# Fitting a minibinder to a phage tail protein

The target is a phage tail protein of bacterial origin, possibly a single domain of it. Its site is a long, mostly hydrophobic helical face dotted with lysines.

Target sequence: IWPAVKALIISTWENIKGVIQGALNIILGLIKFFSSLFTGDWRGVWDAIVMILKGVVKLIWNVIQLWFVGKILGVVRYFGGLL

Starting 94-residue minibinder: SLKYLKKIEKELEKIEKEIDKDTEKIKKDVEELKKEIRELLSGPYAGIIKPLAEIIEAILNIQVKKLFKDIDAFKMIVEKVKKRVRRLIAAHHH

The predicted pose of the binder on its target:
Amino acid sequence: IWPAVKALIISTWENIKGVIQGALNIILGLIKFFSSLFTGDWRGVWDAIVMILKGVVKLIWNVIQLWFVGKILGVVRYFGGLL
Amino acid sequence: SLKYLKKIEKELEKIEKEIDKDTEKIKKDVEELKKEIRELLSGPYAGIIKPLAEIIEAILNIQVKKLFKDIDAFKMIVEKVKKRVRRLIAAHHH
């Protein structure tokens, strides 16, 4: 029983960590992408890119939040069944 | 058996330590991201990018706080499992 519970706890944390690290890498990559574009005199395009980046960042973090809550509930339900 | 329950307790403590270590690395990565934003503000196009950088940093601060609240919730679940194991260990001693 414990090996299965241990695997669930570790797998859930690894999934949570992986999603967080992926989201941070996406945000960092977007910032570096826009940094590269700044050298191209993109003032009008910049305003549009600002709106897109803001939306993408918010969407990515909200998706992560929803997924993370789902994983927590799964772990709680599994341990509740063991108890 | 008591030996098995003590093994479970030790493994849970190891998992808690790994979560804390990973959480500190995540905190470091967030600070590095903020540093990247500030370096961008120090560049030749600082005036153009300042409104964007301020918006991104504000959103990031809000979302990071939510993230650490969710991490704390997961740590609380692991702590509850550990407390239950400790009660079972205590019951076996008596």

Two binder helices lie along this face. All structures and binding effects here are computed and would need experimental confirmation. Residues belong to the binder unless assigned to the target, and the starting design is the first lead.

## Glu36Lys, Tyr45Lys, Arg84Asp

Carrying lysines in place of Glu36 and Tyr45 and aspartate in place of Arg84, the binder is predicted to roughly match the current lead, which stays. Lys45 keeps target Thr39 but loses target Phe38, and Asp84 leaves target Leu83, at no apparent net cost.

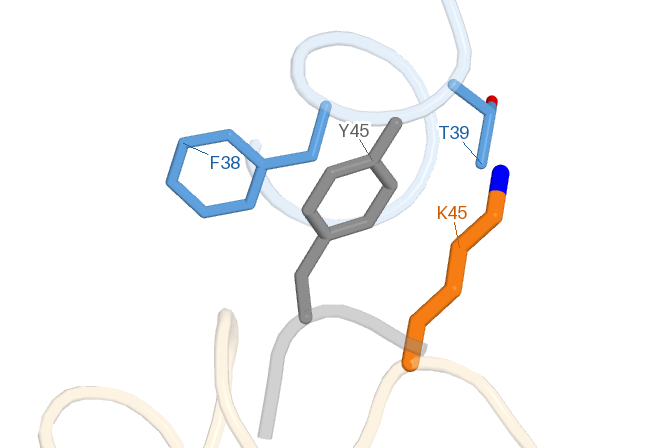
Tyr45Lys beside target Phe38 and Thr39, with the old side chain gray, the new orange and target residues blue. Only one of the repeated predictions is pictured each time, with dashes for its possible hydrogen bonds; a bond that most other predictions lack is treated as absent in the text.

## Ile15Val, Glu36Met, Ala73Leu

Relative to the current lead, valine in place of Ile15, with methionine for Glu36 and leucine for Ala73, is predicted to disfavor complex formation. The shorter Val15 only grazes target Ile9 and Ile10, a loss that may outweigh Met36's new packing against target Leu28.

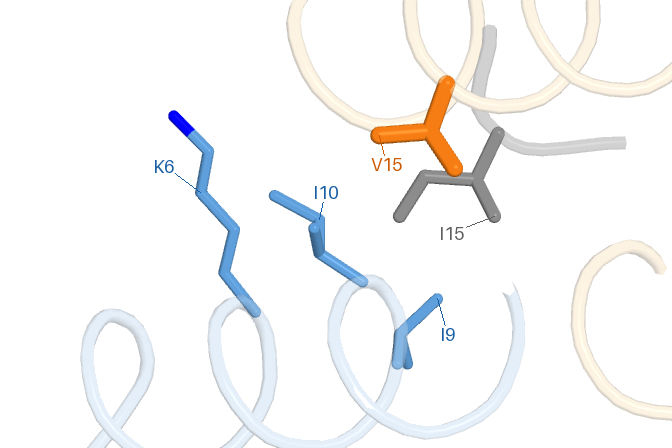
Ile15Val beside target Lys6, Ile9 and Ile10.

## Ile48Val, Ile77Phe, Arg84Ala

The variant with valine in place of Ile48, phenylalanine for Ile77 and alanine for Arg84 is expected to bind about as strongly as the current lead, and is not kept. Position 48 trades target Trp46 for target Phe38, while contacts with target Val76 and Leu83 disappear, suggesting they contribute little.

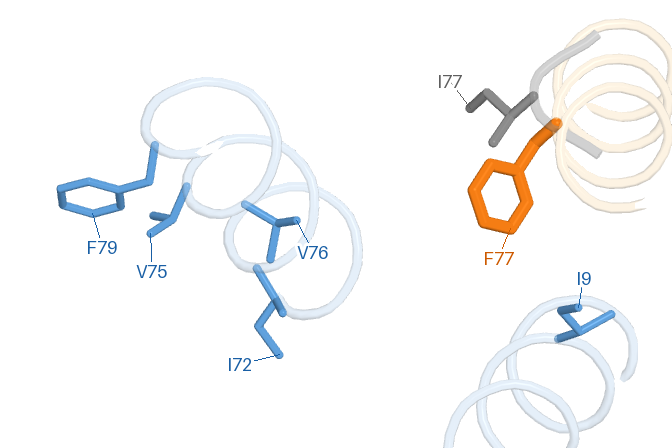
Ile77Phe near target Ile9, Val76 and Phe79.

## Ile8Asp, Glu18Ala, Leu67Arg, Ile71Val

Swapped into the current lead, aspartate in place of Ile8, alanine for Glu18, arginine for Leu67 and valine for Ile71 impair predicted binding. Asp8 gains a hydrogen bond to target Trp2, but Arg67 loses target Trp61 and Val71 loses target Ile20. Thinner hydrophobic packing is a plausible cause.

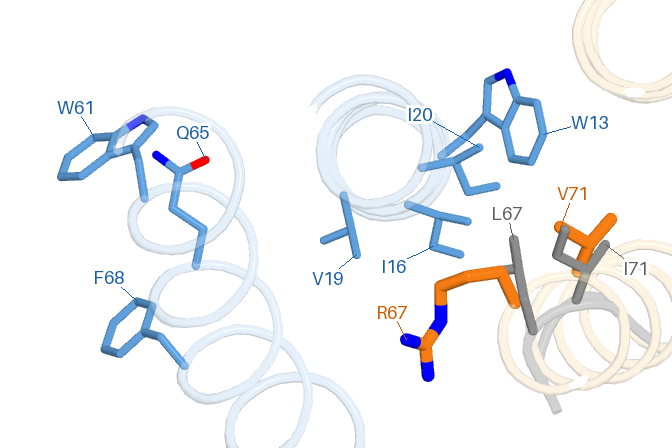
Ile71Val and Leu67Arg near target Trp13, Ile20 and Trp61.

## Ile8Leu, Ile56Met, Leu60Glu, Ile71Glu

The binder receives leucine in place of Ile8, methionine for Ile56 and glutamates for Leu60 and Ile71. Predicted binding declines sharply, with no reliable placement. Ile71 rests against target Trp13 and Ile20 in the current lead, where burying a carboxylate would probably be costly.

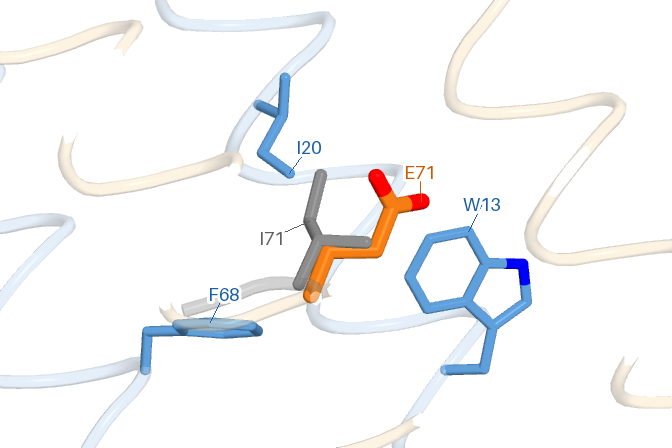
Ile71Glu, overlaid on the lead's pose, near target Trp13, Ile20 and Phe68.

## Asp29Gln, Tyr45Leu, Phe74Ile

Carrying glutamine in place of Asp29, leucine for Tyr45 and isoleucine for Phe74, the binder is predicted to bind worse than the current lead. Its pose is uncertain, but isoleucine may underfill the ring's seat among target Thr12, Trp13 and Ile16.

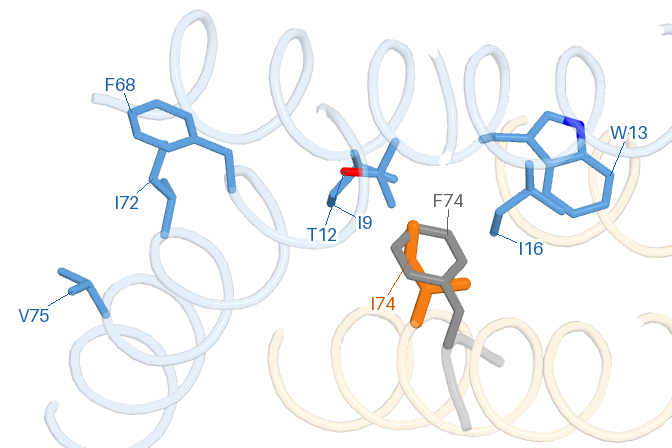
Phe74Ile among target Thr12, Trp13 and Ile16.

## Tyr4Ile, Glu18Arg, Asp22Lys, Asp70Phe

Relative to the current lead, isoleucine in place of Tyr4, arginine for Glu18, lysine for Asp22 and phenylalanine for Asp70 disfavor the modelled complex. Reversing the charge at 22 removes a hydrogen bond to target Trp13 and a salt bridge to target Lys17. The binder docks differently, and Phe70's new hydrophobic contacts apparently cannot compensate.

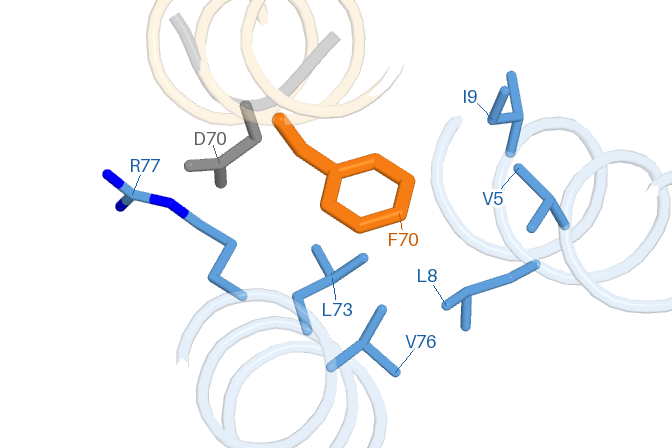
Asp70Phe near target Val5, Leu8 and Ile9, with the old binder overlaid on the new pose.

## Ser42Thr, Leu52Gln, Ile77Asp

The variant with threonine in place of Ser42, glutamine for Leu52 and aspartate for Ile77 is predicted to bind more strongly, and becomes the current lead. In a shifted pose, position 77 exchanges packing against target Val76 for a salt bridge to target Arg77. Gln52 keeps target Trp46 and trades target Leu53 for target Val50. Either mutation could help; Thr42 makes no lasting contact.

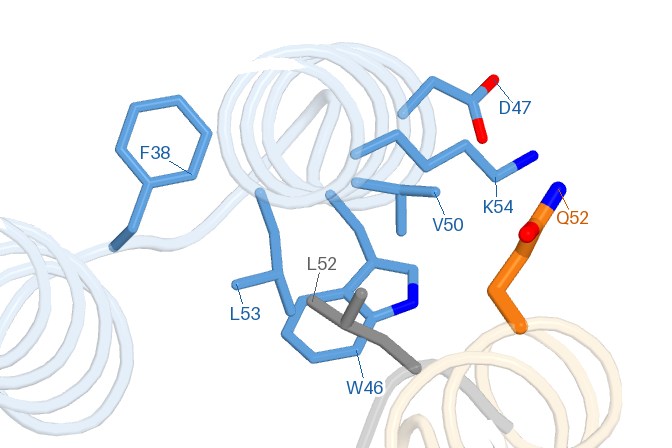
Leu52Gln near target Trp46, Val50 and Leu53.

## Glu11Asp, Leu33Arg, Gln52Leu, Gln63Arg

Swapped into the current lead, aspartate in place of Glu11, leucine for Gln52 and arginines for Leu33 and Gln63 severely impair predicted binding. Asp11 preserves the hydrogen bond to target Trp2 and salt bridge to target Lys6. As the pose shifts, Leu52 moves to target Phe34 and Arg63 disengages. Arg33 puts a charged side chain against target Ile27 and Leu28, a likely mismatch.

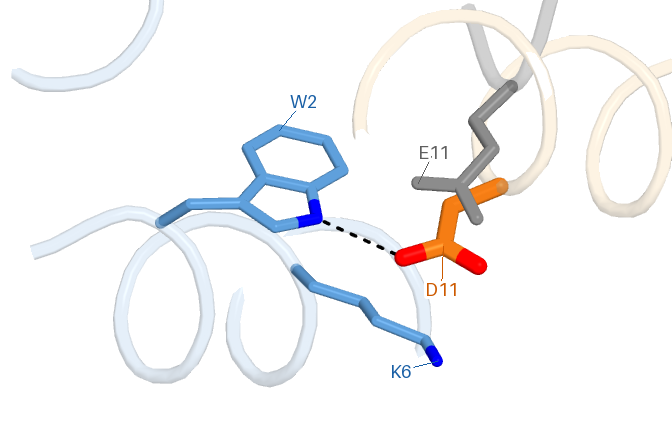
Glu11Asp beside target Trp2 and Lys6.

## Glu11Arg, Ala53Glu, Gln63Leu, Asp77Glu

The binder receives arginine in place of Glu11, leucine for Gln63 and glutamates for Ala53 and Asp77. Predicted binding falls steeply, and no dependable pose emerges. Arg11 could turn attraction to target Lys6 into repulsion, though its effect is not isolated.

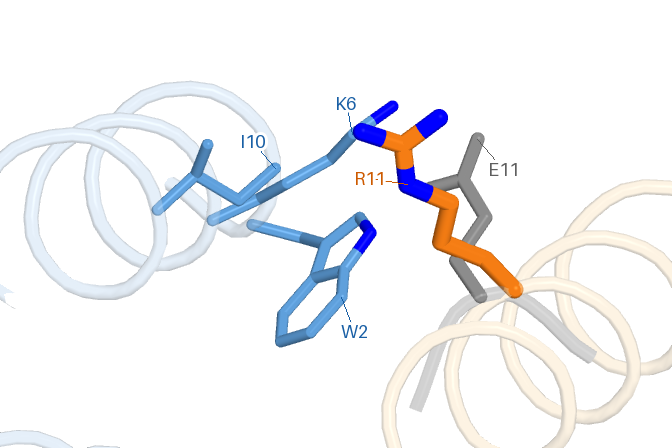
Glu11Arg, overlaid on the lead's pose, near target Trp2 and Lys6.

## Glu11Asp, Tyr45Ile, Leu67Ala, Lys83Gln

Carrying aspartate in place of Glu11, isoleucine for Tyr45, alanine for Leu67 and glutamine for Lys83, the binder improves in predicted binding and becomes the current lead. The pose shifts: position 45 moves from target Trp42 to target Thr39, and Ala67 meets target Ile20, perhaps because a small side chain permits closer approach. Asp11 again keeps its partners, suggesting the earlier decline came from the mutations accompanying it.

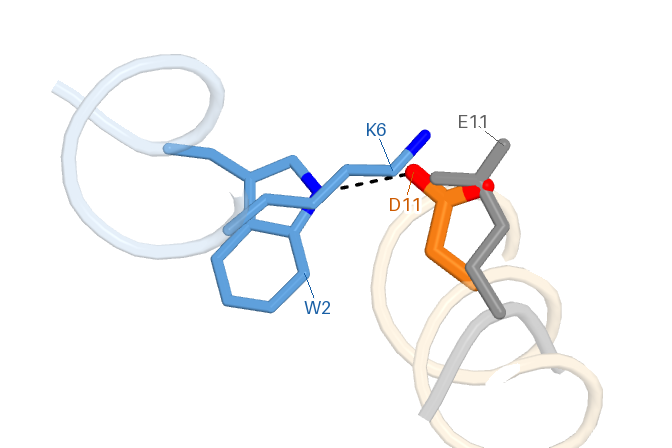
Glu11Asp beside target Trp2 and Lys6, with the old binder overlaid on the new pose.

## Asp11Glu, Gln52Leu, Ile56Val

Relative to the current lead, glutamate in place of Asp11, leucine for Gln52 and valine for Ile56 strongly disfavor the modelled complex. Glu11 keeps both polar interactions but stops packing against target Trp2. Leu52 loses target Phe38, and Val56 retains target Ile31 without reaching target Leu30 or Phe34, probably leaving this patch underfilled.

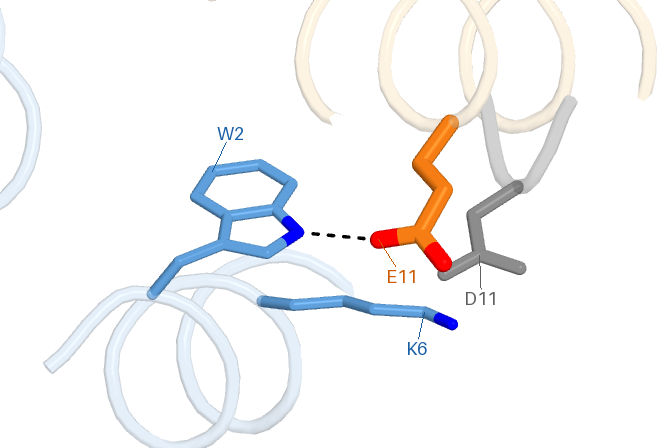
Asp11Glu beside target Trp2 and Lys6.

## Leu33Met, Ile45Thr, Ile56Asp

The variant with methionine in place of Leu33, threonine for Ile45 and aspartate for Ile56 is expected to bind far less strongly than the current lead. Met33 adds target Ile27, but Thr45 only brushes the target. Asp56 loses target Leu30 and Phe34 and sets a charge against target Ile31, plausibly the larger penalty.

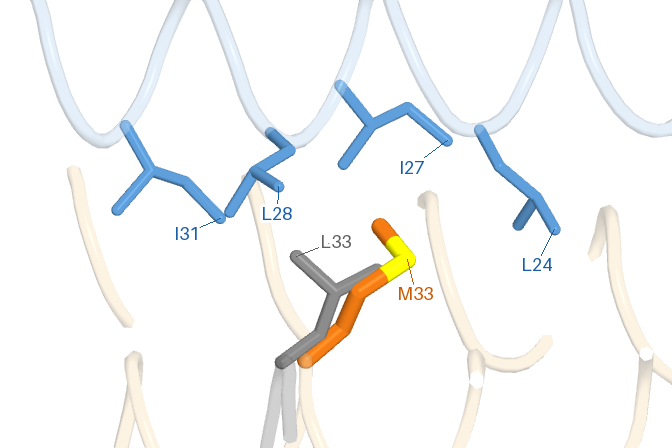
Leu33Met among target Leu24, Ile27 and Leu28.

## Asp11Asn, Ile19Leu, Asp22Glu, Phe74Ile

Swapped into the current lead, asparagine in place of Asp11, leucine for Ile19, glutamate for Asp22 and isoleucine for Phe74 greatly impair predicted binding. The pose is unresolved. The mutations remove the charge paired with target Lys6 and reshape the surroundings of target Trp13, so modest disturbances may add up.

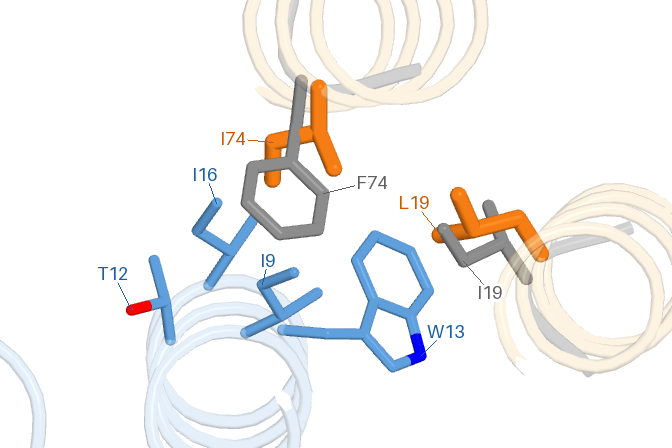
Phe74Ile and Ile19Leu, overlaid on the lead's pose, near target Trp13 and Ile16.

## Glu36Phe, Ile45Glu, Ile56Trp, Ala67Leu

The binder receives phenylalanine in place of Glu36, glutamate for Ile45, tryptophan for Ile56 and leucine for Ala67. The predicted outcome is a large decline. Trp56 leaves the patch around target Phe34 for target Ile27, Leu53 and Val57, while Ile48 and Ile49 lose target Phe38 and Phe34, respectively. Despite new contacts, the added bulk may push the helices out of register.

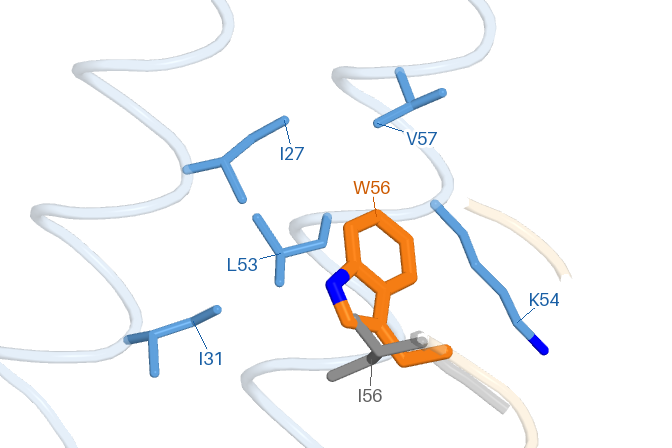
Ile56Trp near target Ile27, Leu53 and Val57, with the old binder overlaid on the new pose.

## Leu33Ile, Leu40Phe, Ile56Val

Carrying isoleucine in place of Leu33, phenylalanine for Leu40 and valine for Ile56, the binder falls far below the current lead in predicted binding. Ile33 keeps its partners and Phe40 gains packing, but Val56 loses target Leu30, Ile45 loses target Thr39 and Ile49 loses target Phe34. These losses only partly explain so large a drop.

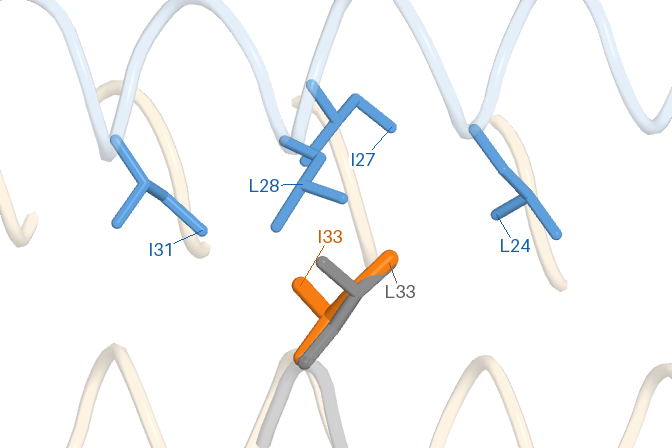
Leu33Ile among target Leu24, Ile27 and Leu28.

## What this target wants

The best design combines Thr42, Gln52 and Asp77 with Asp11, Ile45, Ala67 and Gln83. It is predicted to bind far better than the start, with a confidently modelled interface.

Final sequence: SLKYLKKIEKDLEKIEKEIDKDTEKIKKDVEELKKEIRELLTGPIAGIIKPQAEIIEAILNIQVKKAFKDIDAFKMDVEKVKQRVRRLIAAHHH

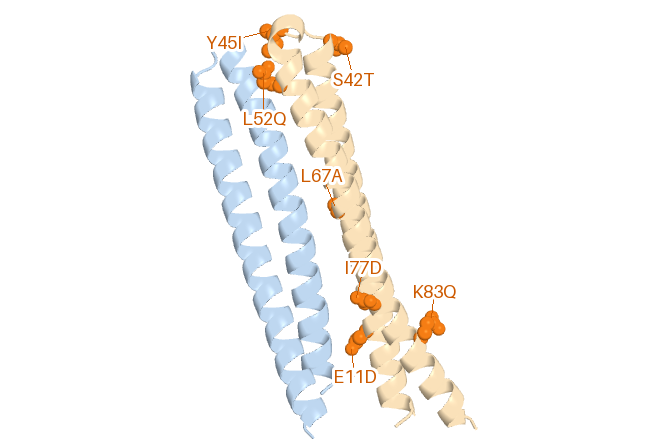
The final complex, with the target pale blue, the binder pale orange and mutated side chains as orange spheres.

The predictions favor acidic side chains at binder positions 11 and 22, each pairing with a target lysine and hydrogen bonding to a target tryptophan. They also favor a continuous hydrophobic seam: Ile15 against target Ile9 and Ile10; Ile19, Ile71 and aromatic Phe74 around target Trp13; and Leu33 against target Leu24 and Leu28.

Further along, the preferred arrangement has Ile56 against target Leu30, Ile31 and Phe34, with Ile49 and Gln52 covering target Phe34 and Phe38. Every variant replacing Ile56 or restoring Leu52 fares far worse. Ile45 and small Ala67 suit the final pose, whereas Asp77's salt bridge does not persist in it.

Because mutations always come in groups, these preferences are inferences. Overall, the predictions argue against charges in the hydrophobic seam, loss of either acidic anchor, and shrinking or enlarging Ile56.